# Side-chain replacements in a minibinder against a bacterial ferredoxin domain

A phenylalanine on one of the target's strands marks the site studied here, among aliphatic side chains from neighboring strands, loops and helices. The target is a bacterial protein annotated as a 4Fe-4S ferredoxin, and the binder is a 77-residue helical miniprotein. All structures and effects on binding are computational predictions, not measurements.

Target sequence: MRTERIVLHFPKELADKPIIVNLVKKFDLDFNILKATITPDAEGVMVLEISGEDDNFLKGIEYLKDLGVSIQPLSKDVIWLEEKCVHCGYCVSYCPTKALYRNEKTLMVGFDSQKCTACGVCIEICPYNAMEMKIFV

Starting binder sequence: GSKVMAIYAKLVKMAEAGNLDKKKADKLFDKLNDTDAQRIFWMLGEEAEKYKDDEKIAQLLLKQAQRALKYVARKNN

Modelled complex:
């Protein structure tokens, strides 16, 4: 059993094919649409959260690729809104990769996005809403 | 065809009214086959782009698109 967030790029000729329905019917996968952008120019971009058994997940991905759907892992960014941060440091002890840290000289909080795995814990615990999740497509 | 367009129009009106009328929407979804559900999703997604200044309506359109896909995918199980 796995759950993955992926970005799908649909060519326009797939707009009338039951490709998403078939993820459920043929591969017993569940899904949630996190974001969808469908432009008049003929391409749909969708962020899906897909879950199911590992083998079925892999078969579903190959099914999508065989139809011409481009698939990429979701690029997720946690964004630090420095102007909302009061530098209390509460989040630092909860960051598993130390992407959030306290500067040893200034004692102010810093954020190294290169170390962030986008786990989202800091977003849940910050009482000042200084951390946000941005999902790139 | 014209059946899909009529269902699409009704789903858009529900979202524009600010409501997700689940019982009415489910009756409409009953009329969709697998291909129709994909078409409805695509059209609702395109419509949601027109409401970038009204995030609530855009989200209702996308939620209905997801519901249509899940409803049709499940009714043959």
């Amino acid at each position: 059993m796995r759950t993955e967030r992926i970005v799908l790029h649909f060519p326009k000729e797939l707009a009338d094919k039951p490709i998403i329905v078939n993820l459920v019917k043929k591969f017993d996968l569940d899904f949630n649409i996190l974001k969808a952008t469908i432009t008049p120019d003929a391409e749909g971009v969708m962020v899906l959260e897909i879950s199911g058994e590992d083998d079925n997940f892999l078969k579903g991905i190959e099914y999508l690729k065989d139809l011409g759907v481009s698939i990429q892992p979701l690029s997720k960014d946690v964004i630090w809104l420095e102007e909302k941060c009061v530098h209390c440091g509460y989040c630092v002890s909860y960051c598993p990769t130390k992407a959030l840290y306290r500067n040893e000289k200034t004692l102010m909080v810093g954020f190294d996005s290169q170390k962030c795995t986008a786990c989202g814990v800091c977003i849940e615990i910050c009482p000042y809403n200084a951390m946000e999740m941005k999902i790139f497509v | 065809g014209s059946k899909v367009m009529a269902i699409y129009a009704k789903l858009v009106k529900m979202a524009e009214a600010g409501n997700l009328d689940k019982k009415k929407a489910d009756k409409l979804f009953d009329k969709l086959n697998d291909t129709d559900a994909q078409r409805i999703f695509w059209m609702l997604g395109e419509e949601a782009e027109k409401y970038k200044d009204d995030e609530k309506i855009a989200q209702l359109l996308l939620k209905q698109a997801q519901r249509a896909l899940k409803y049709v995918a499940r009714k043959n199980n």

The binder initially meets the target through helices 3 and 4, with its L69 and K70 against that phenylalanine, F31. Each round makes one or more replacements in the best design so far and is judged against it.

## Round 1: G45L

G45L is expected to enhance affinity and is carried forward. The glycine in helix 3 only grazes target I38, whereas leucine rests against target A36 and T37. Filling this space with a nonpolar side chain probably outweighs the loss of binder L69's contact with F31 and binder K70's salt bridge to D30.

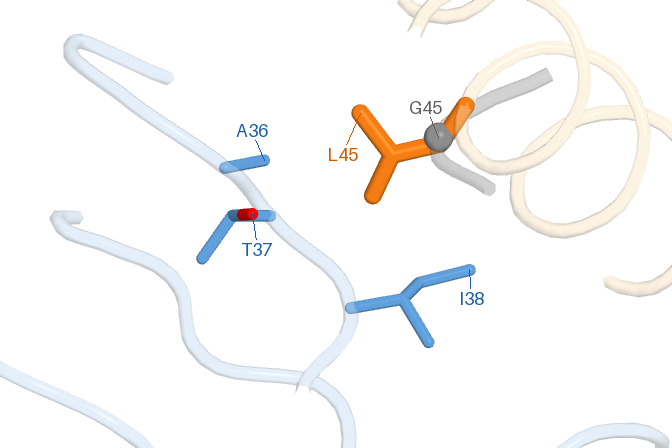
G45L beside target A36, T37 and I38, with the old side chain gray, the new one orange and target residues blue, as in all close-ups. The close-ups each come from a single predicted structure, whose polar contacts are dashed; the text follows the consensus of the predictions, so the two can differ.

## Round 2: L69R

L69R is computed to be strongly unfavorable, and L69 stays. This helix 4 leucine lies against target I20; with arginine, the binder cannot be placed reliably. A long, charged side chain seems ill suited to this nonpolar patch.

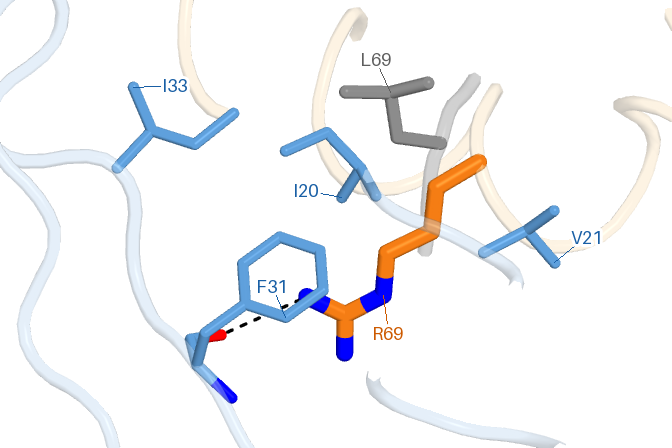
L69R with target I20, V21, F31 and I33.

## Round 3: L45E + K70L

This pair is expected to hurt and is dropped. E45 still meets target A36 and T37, but brings a charge where leucine sat. In helix 4, L70 keeps lysine's packing against target F31 without its hydrogen bonds to the F31 backbone and N32. Either change could be responsible.

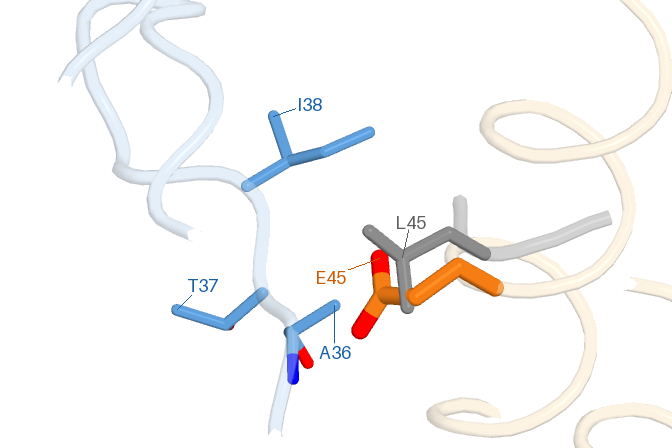
L45E with target A36, T37 and I38.

## Round 4: L62Y

L62Y gives a better predicted binder and is retained. The helix 4 leucine has no persistent target contact, while tyrosine reaches target I33, K35 and A36 and hydrogen-bonds to the A36 backbone. The longer ring plausibly extends the interface along this strand. Binder Q38 also gains hydrogen bonds to the backbone of target I20 and V21.

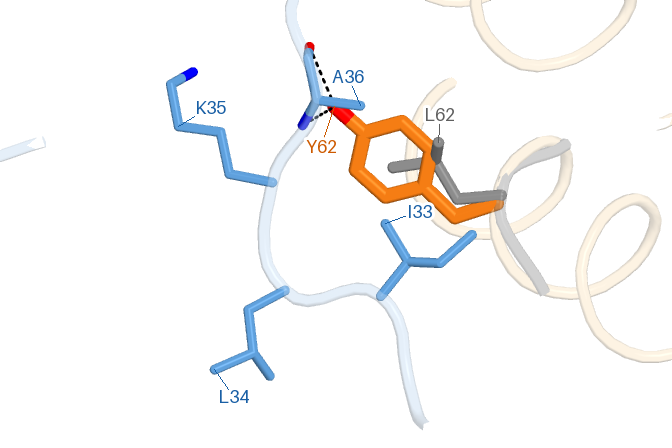
L62Y with target I33, L34, K35 and A36, the old binder superimposed on the new pose.

## Round 5: E46D

E46D is expected to reduce affinity sharply and is discarded. The helix 3 glutamate leans on target I38 and P40, whereas the shorter aspartate only brushes I38. Binder F41 also loses target I20 and F31, hinting at a wider shift, though the contacts do not establish why the penalty is so large.

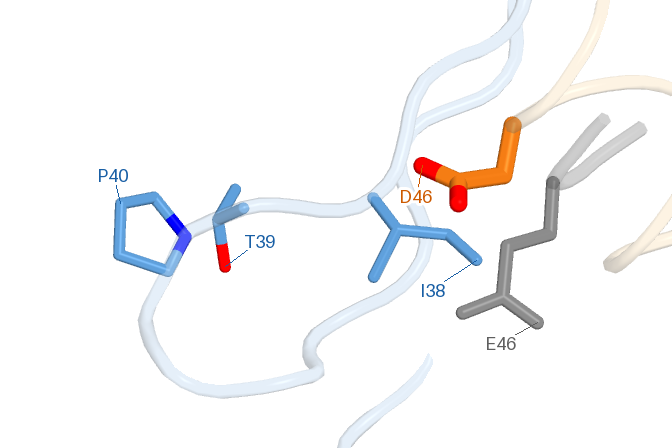
E46D with target I38, T39 and P40.

## Round 6: Q38E + Q66R

Predicted affinity is essentially unchanged, so neither replacement is adopted here. In helix 3, E38 adds the target I19 backbone to glutamine's hydrogen-bond partners, I20 and V21. In helix 4, R66 gives up target I33 but forms a salt bridge with D30. Losses elsewhere, including binder W42's contacts with A15, may offset these gains.

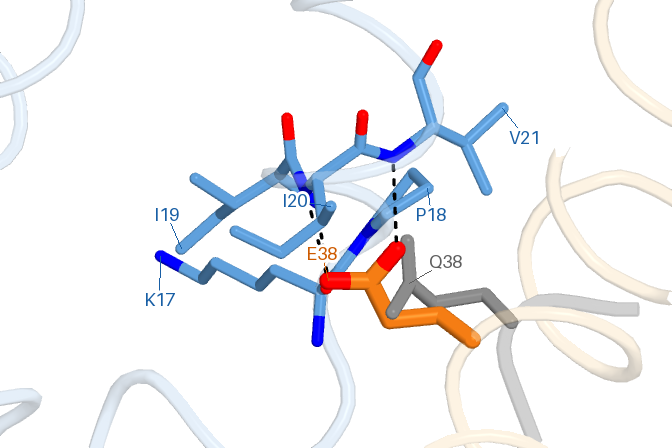
Q38E with target K17, P18, I19, I20 and V21.

## Round 7: W42M + E49S + Q66R

Together these are computed to be favorable, and all three are carried forward. In helix 3, M42 keeps tryptophan's contacts with target I38 and M46 but loses F10 and A15. Nearby, S49 hydrogen-bonds to the backbone of target A36 and I38, which glutamate only skims; a short hydroxyl side chain may fit this close approach better. R66 again pairs with target D30. The individual contributions are unresolved.

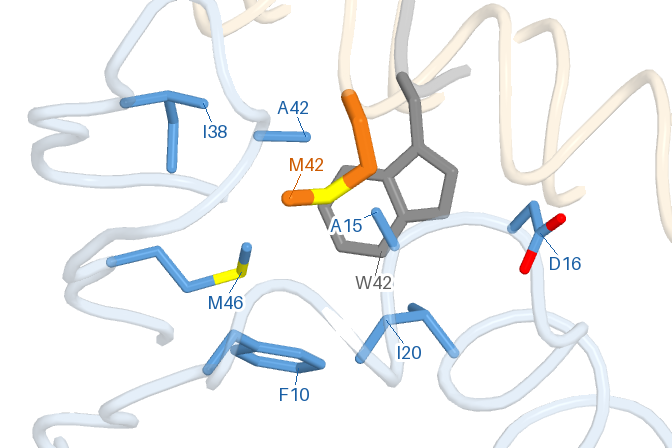
W42M with target F10, A15, D16, I20, I38, A42 and M46.

## Round 8: L69W

L69W makes a much poorer predicted binder and is rejected. Leucine now sits against target I20, V21 and F31, while tryptophan yields no dependable binding mode. Since tryptophan is largely nonpolar, bulk is the likely problem.

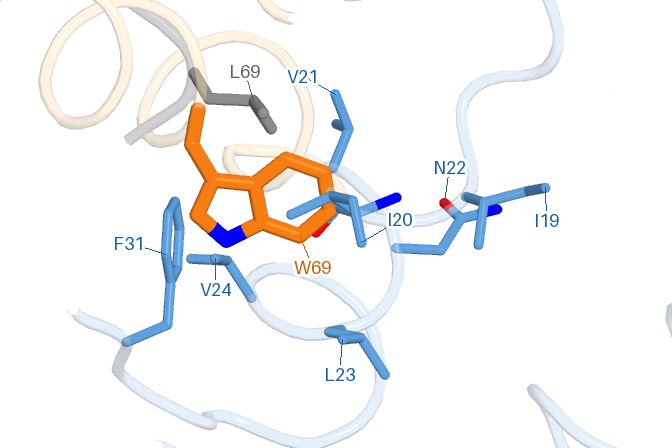
L69W, superimposed on the earlier design's pose, with target I19 through V24 and F31.

## Round 9: R39K

R39K is computed to be about neutral, and R39 remains. This helix 3 arginine forms a salt bridge with target D16, which lysine scarcely reaches. The ion pair apparently contributes little.

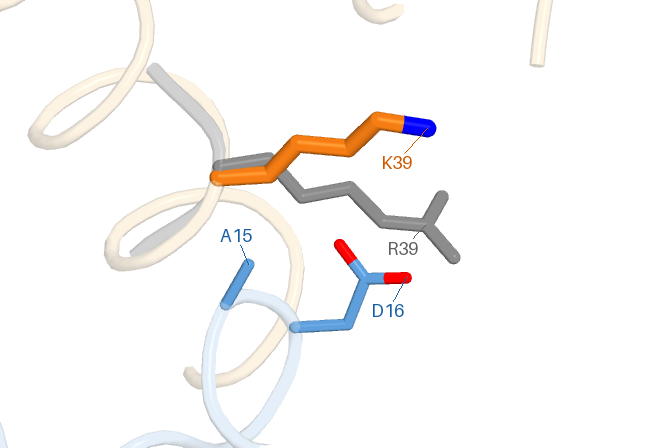
R39K with target A15 and D16.

## Round 10: E46Q + D53T + R66H

The combination is expected to reduce affinity and is set aside. Q46 preserves glutamate's contacts with target I38, T39 and P40. T53, in a binder loop, loses aspartate's salt bridge to target K35, and H66 loses arginine's links to target D30 and N32. Weaker charge pairing is a plausible cause, but this round cannot apportion it.

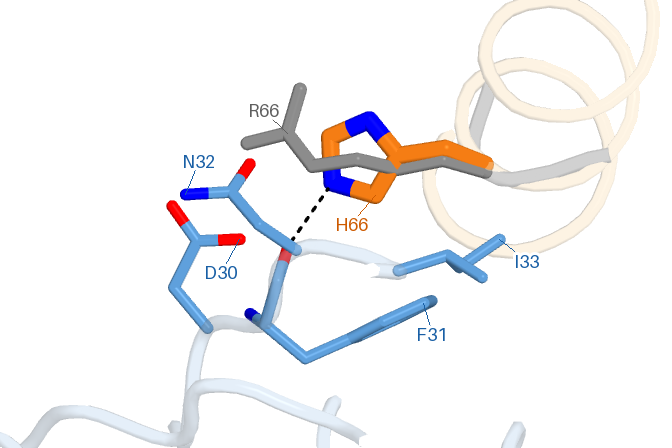
R66H with target D30, F31, N32 and I33.

## Round 11: R66H

Alone, R66H is also expected to hurt, so R66 stays. Histidine still touches target F31 and hydrogen-bonds to its backbone, but lacks the D30 salt bridge and N32 hydrogen bond. Arginine's reach and charge therefore appear useful, and their loss could account for the previous round.

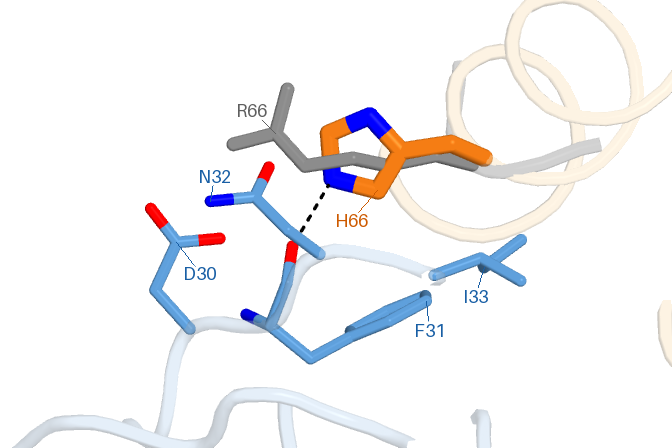
R66H alone, with target D30, F31, N32 and I33.

## Round 12: T35V + Y62F

This pair leaves predicted affinity about level and is not kept. Helix 3 position 35 trades target D16 for P18. F62 retains tyrosine's contacts with target I33, K35 and A36 without the backbone hydrogen bond. Unless V35 compensates, the ring matters more than its hydroxyl.

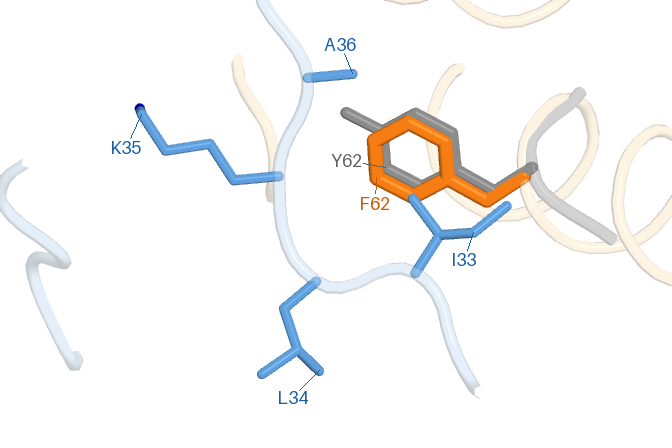
Y62F with target I33, L34, K35 and A36.

## Round 13: F41Y + S49D

These replacements are computed to be highly unfavorable and are abandoned. In helix 3, Y41 meets the same target residues as phenylalanine (I20, F31, I33 and M46), but introduces a hydroxyl into nonpolar surroundings. D49 loses serine's backbone hydrogen bonds to target A36 and I38, and binder D53 loses its salt bridge. Either replacement could be costly.

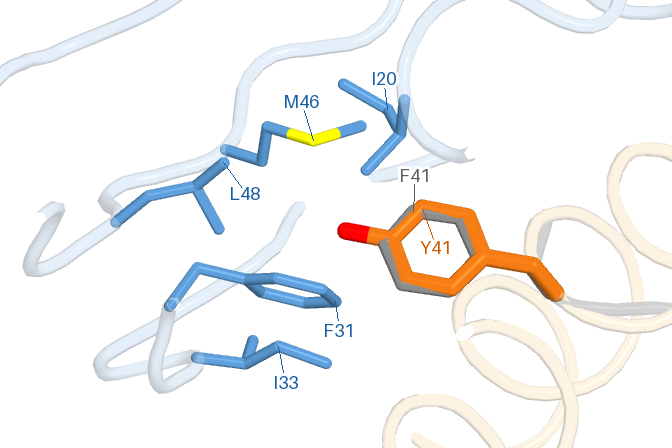
F41Y with target I20, F31, I33, M46 and L48.

## Round 14: E46G

E46G is expected to make little difference, and E46 is retained. Glycine gives up glutamate's packing against target I38, T39 and P40, keeping only a glancing contact with I38. Lost packing alone is thus unlikely to explain round 5; aspartate itself may be poorly accommodated, although that test used an earlier design.

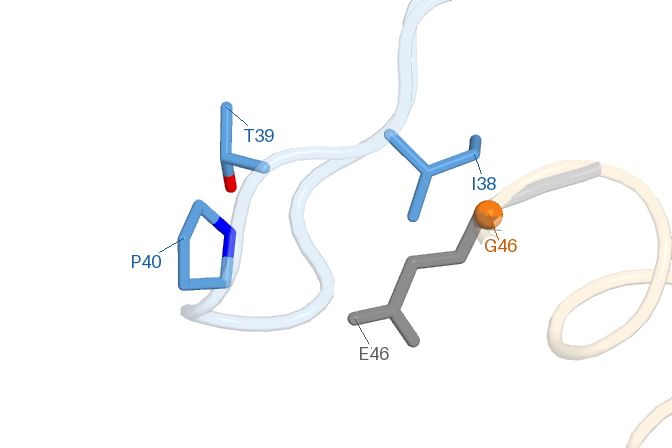
E46G with target I38, T39 and P40.

## Round 15: L69H

L69H yields a poorer predicted binder and is not adopted. Histidine keeps leucine's contacts with target I20, V21 and F31 and even adds a hydrogen bond to the V21 backbone. That bond apparently does not repay the cost of a polar ring in this tight, nonpolar spot.

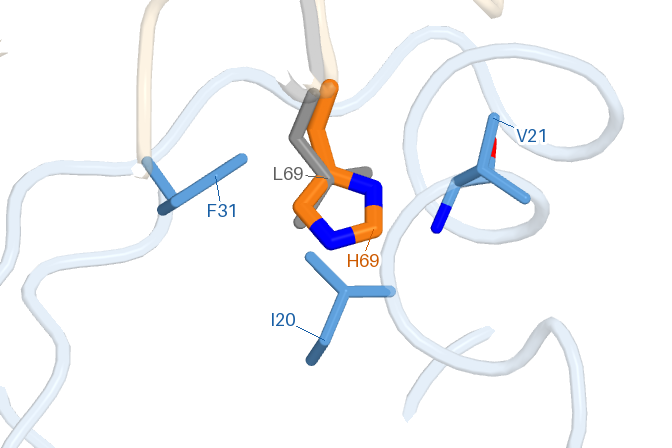
L69H with target I20, V21 and F31.

## Round 16: Q38E + L69A

This pair is expected to enhance affinity and becomes the best design so far. E38 hydrogen-bonds to the backbone of target I19, I20 and V21, whereas glutamine in this design misses V21. A69 touches only target F31, and binder A73 gains contact with V21. Alanine may leave room for glutamate to settle against the backbone amides where the target helix begins, but neither replacement is tested alone.

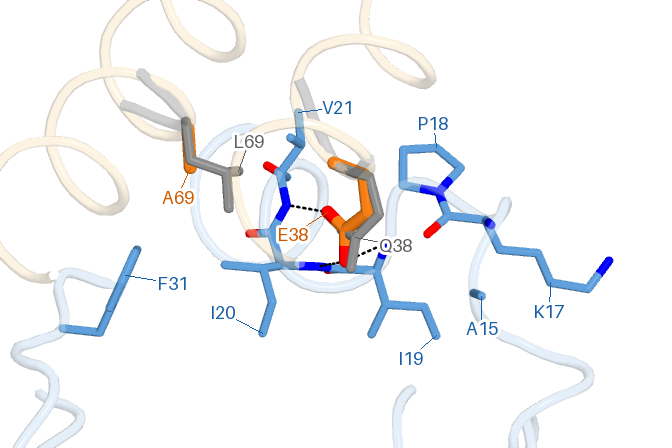
Q38E + L69A with target A15, K17 through V21, and F31.

## Round 17: E38S + R66K + A73N

The three are computed to be severely unfavorable and are rejected. No trustworthy pose emerges, so any explanation rests on the old contacts. Serine is probably too short to reproduce E38's backbone hydrogen bonds, and lysine lacks R66's branched hydrogen-bonding head. Asparagine adds polar bulk where A73, in helix 4, fits against target V21, V24 and K25.

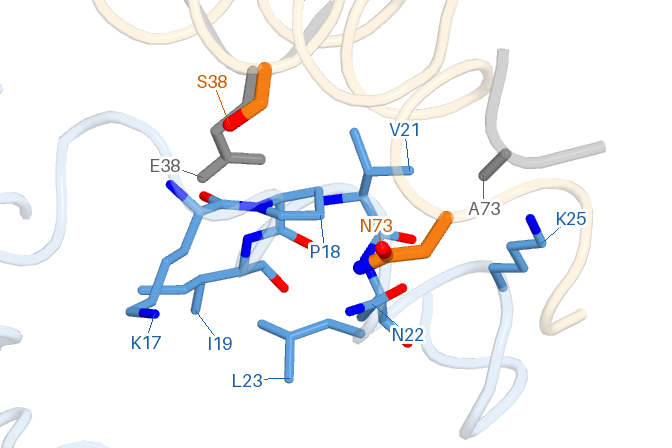
E38S and A73N, superimposed on the earlier design's pose, with target K17, P18, I19, V21, N22, L23 and K25.

## Round 18: D34W + R74M

This pair is expected to hurt and is discarded. In helix 3, W34 touches target V21 and K25 but forfeits aspartate's K25 salt bridge and P18 contact. In helix 4, arginine and methionine alike only skim target V24. Position 34 is the likelier cause, although it is not isolated.

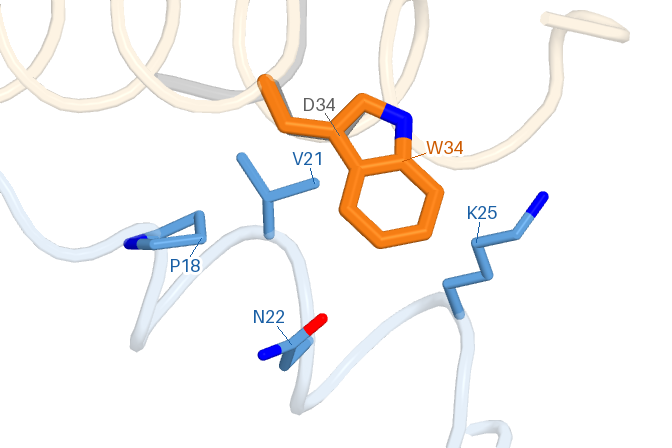
D34W with target P18, V21, N22 and K25.

## The final design

The best design overall comes from round 16 and carries Q38E + W42M + G45L + E49S + L62Y + Q66R + L69A. It is a far better predicted binder than the start, with a confidently modelled interface.

Final binder sequence: GSKVMAIYAKLVKMAEAGNLDKKKADKLFDKLNDTDAERIFMMLLEEASKYKDDEKIAQLLYKQARRAAKYVARKNN

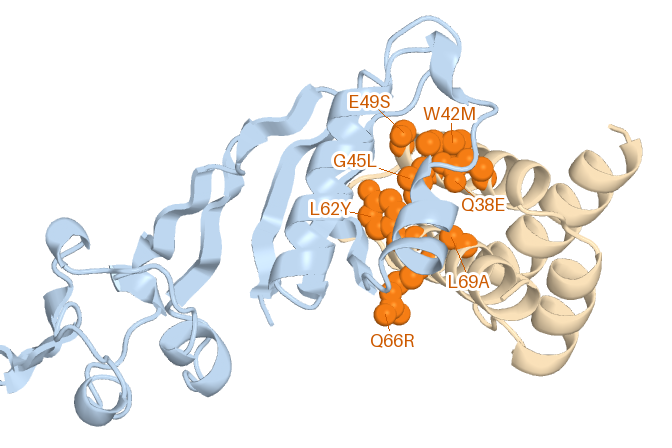
The final complex, with the target pale blue, the binder pale orange and side chains that differ from the start as orange spheres.

## What the predictions favor

The predictions favor a nonpolar center, with binder F41, M42 and L45 together covering target F10, I20, F31, I33, A36 and M46. An aromatic ring at binder position 62 extends this coverage to target K35. Small side chains appear to suit binder positions 69 and 73, facing target F31, V21 and V24.

Around this center, the favored design bonds to the target backbone, using E38 at I19 through V21 and S49 at A36 and I38, although both were gained alongside other replacements. Binder R66 has the most direct support among the charge pairs, reaching target D30. Binder D34 and D53 pair with target K25 and K35, with less certain benefit, while the R39 salt bridge and E46 packing seem dispensable.

The clearest things to avoid are bulky or polar side chains at binder position 69, aspartate at 46 and histidine at 66. Combined replacements also suggest caution with added polarity at 41, 45 and 73, and with an acid at 49.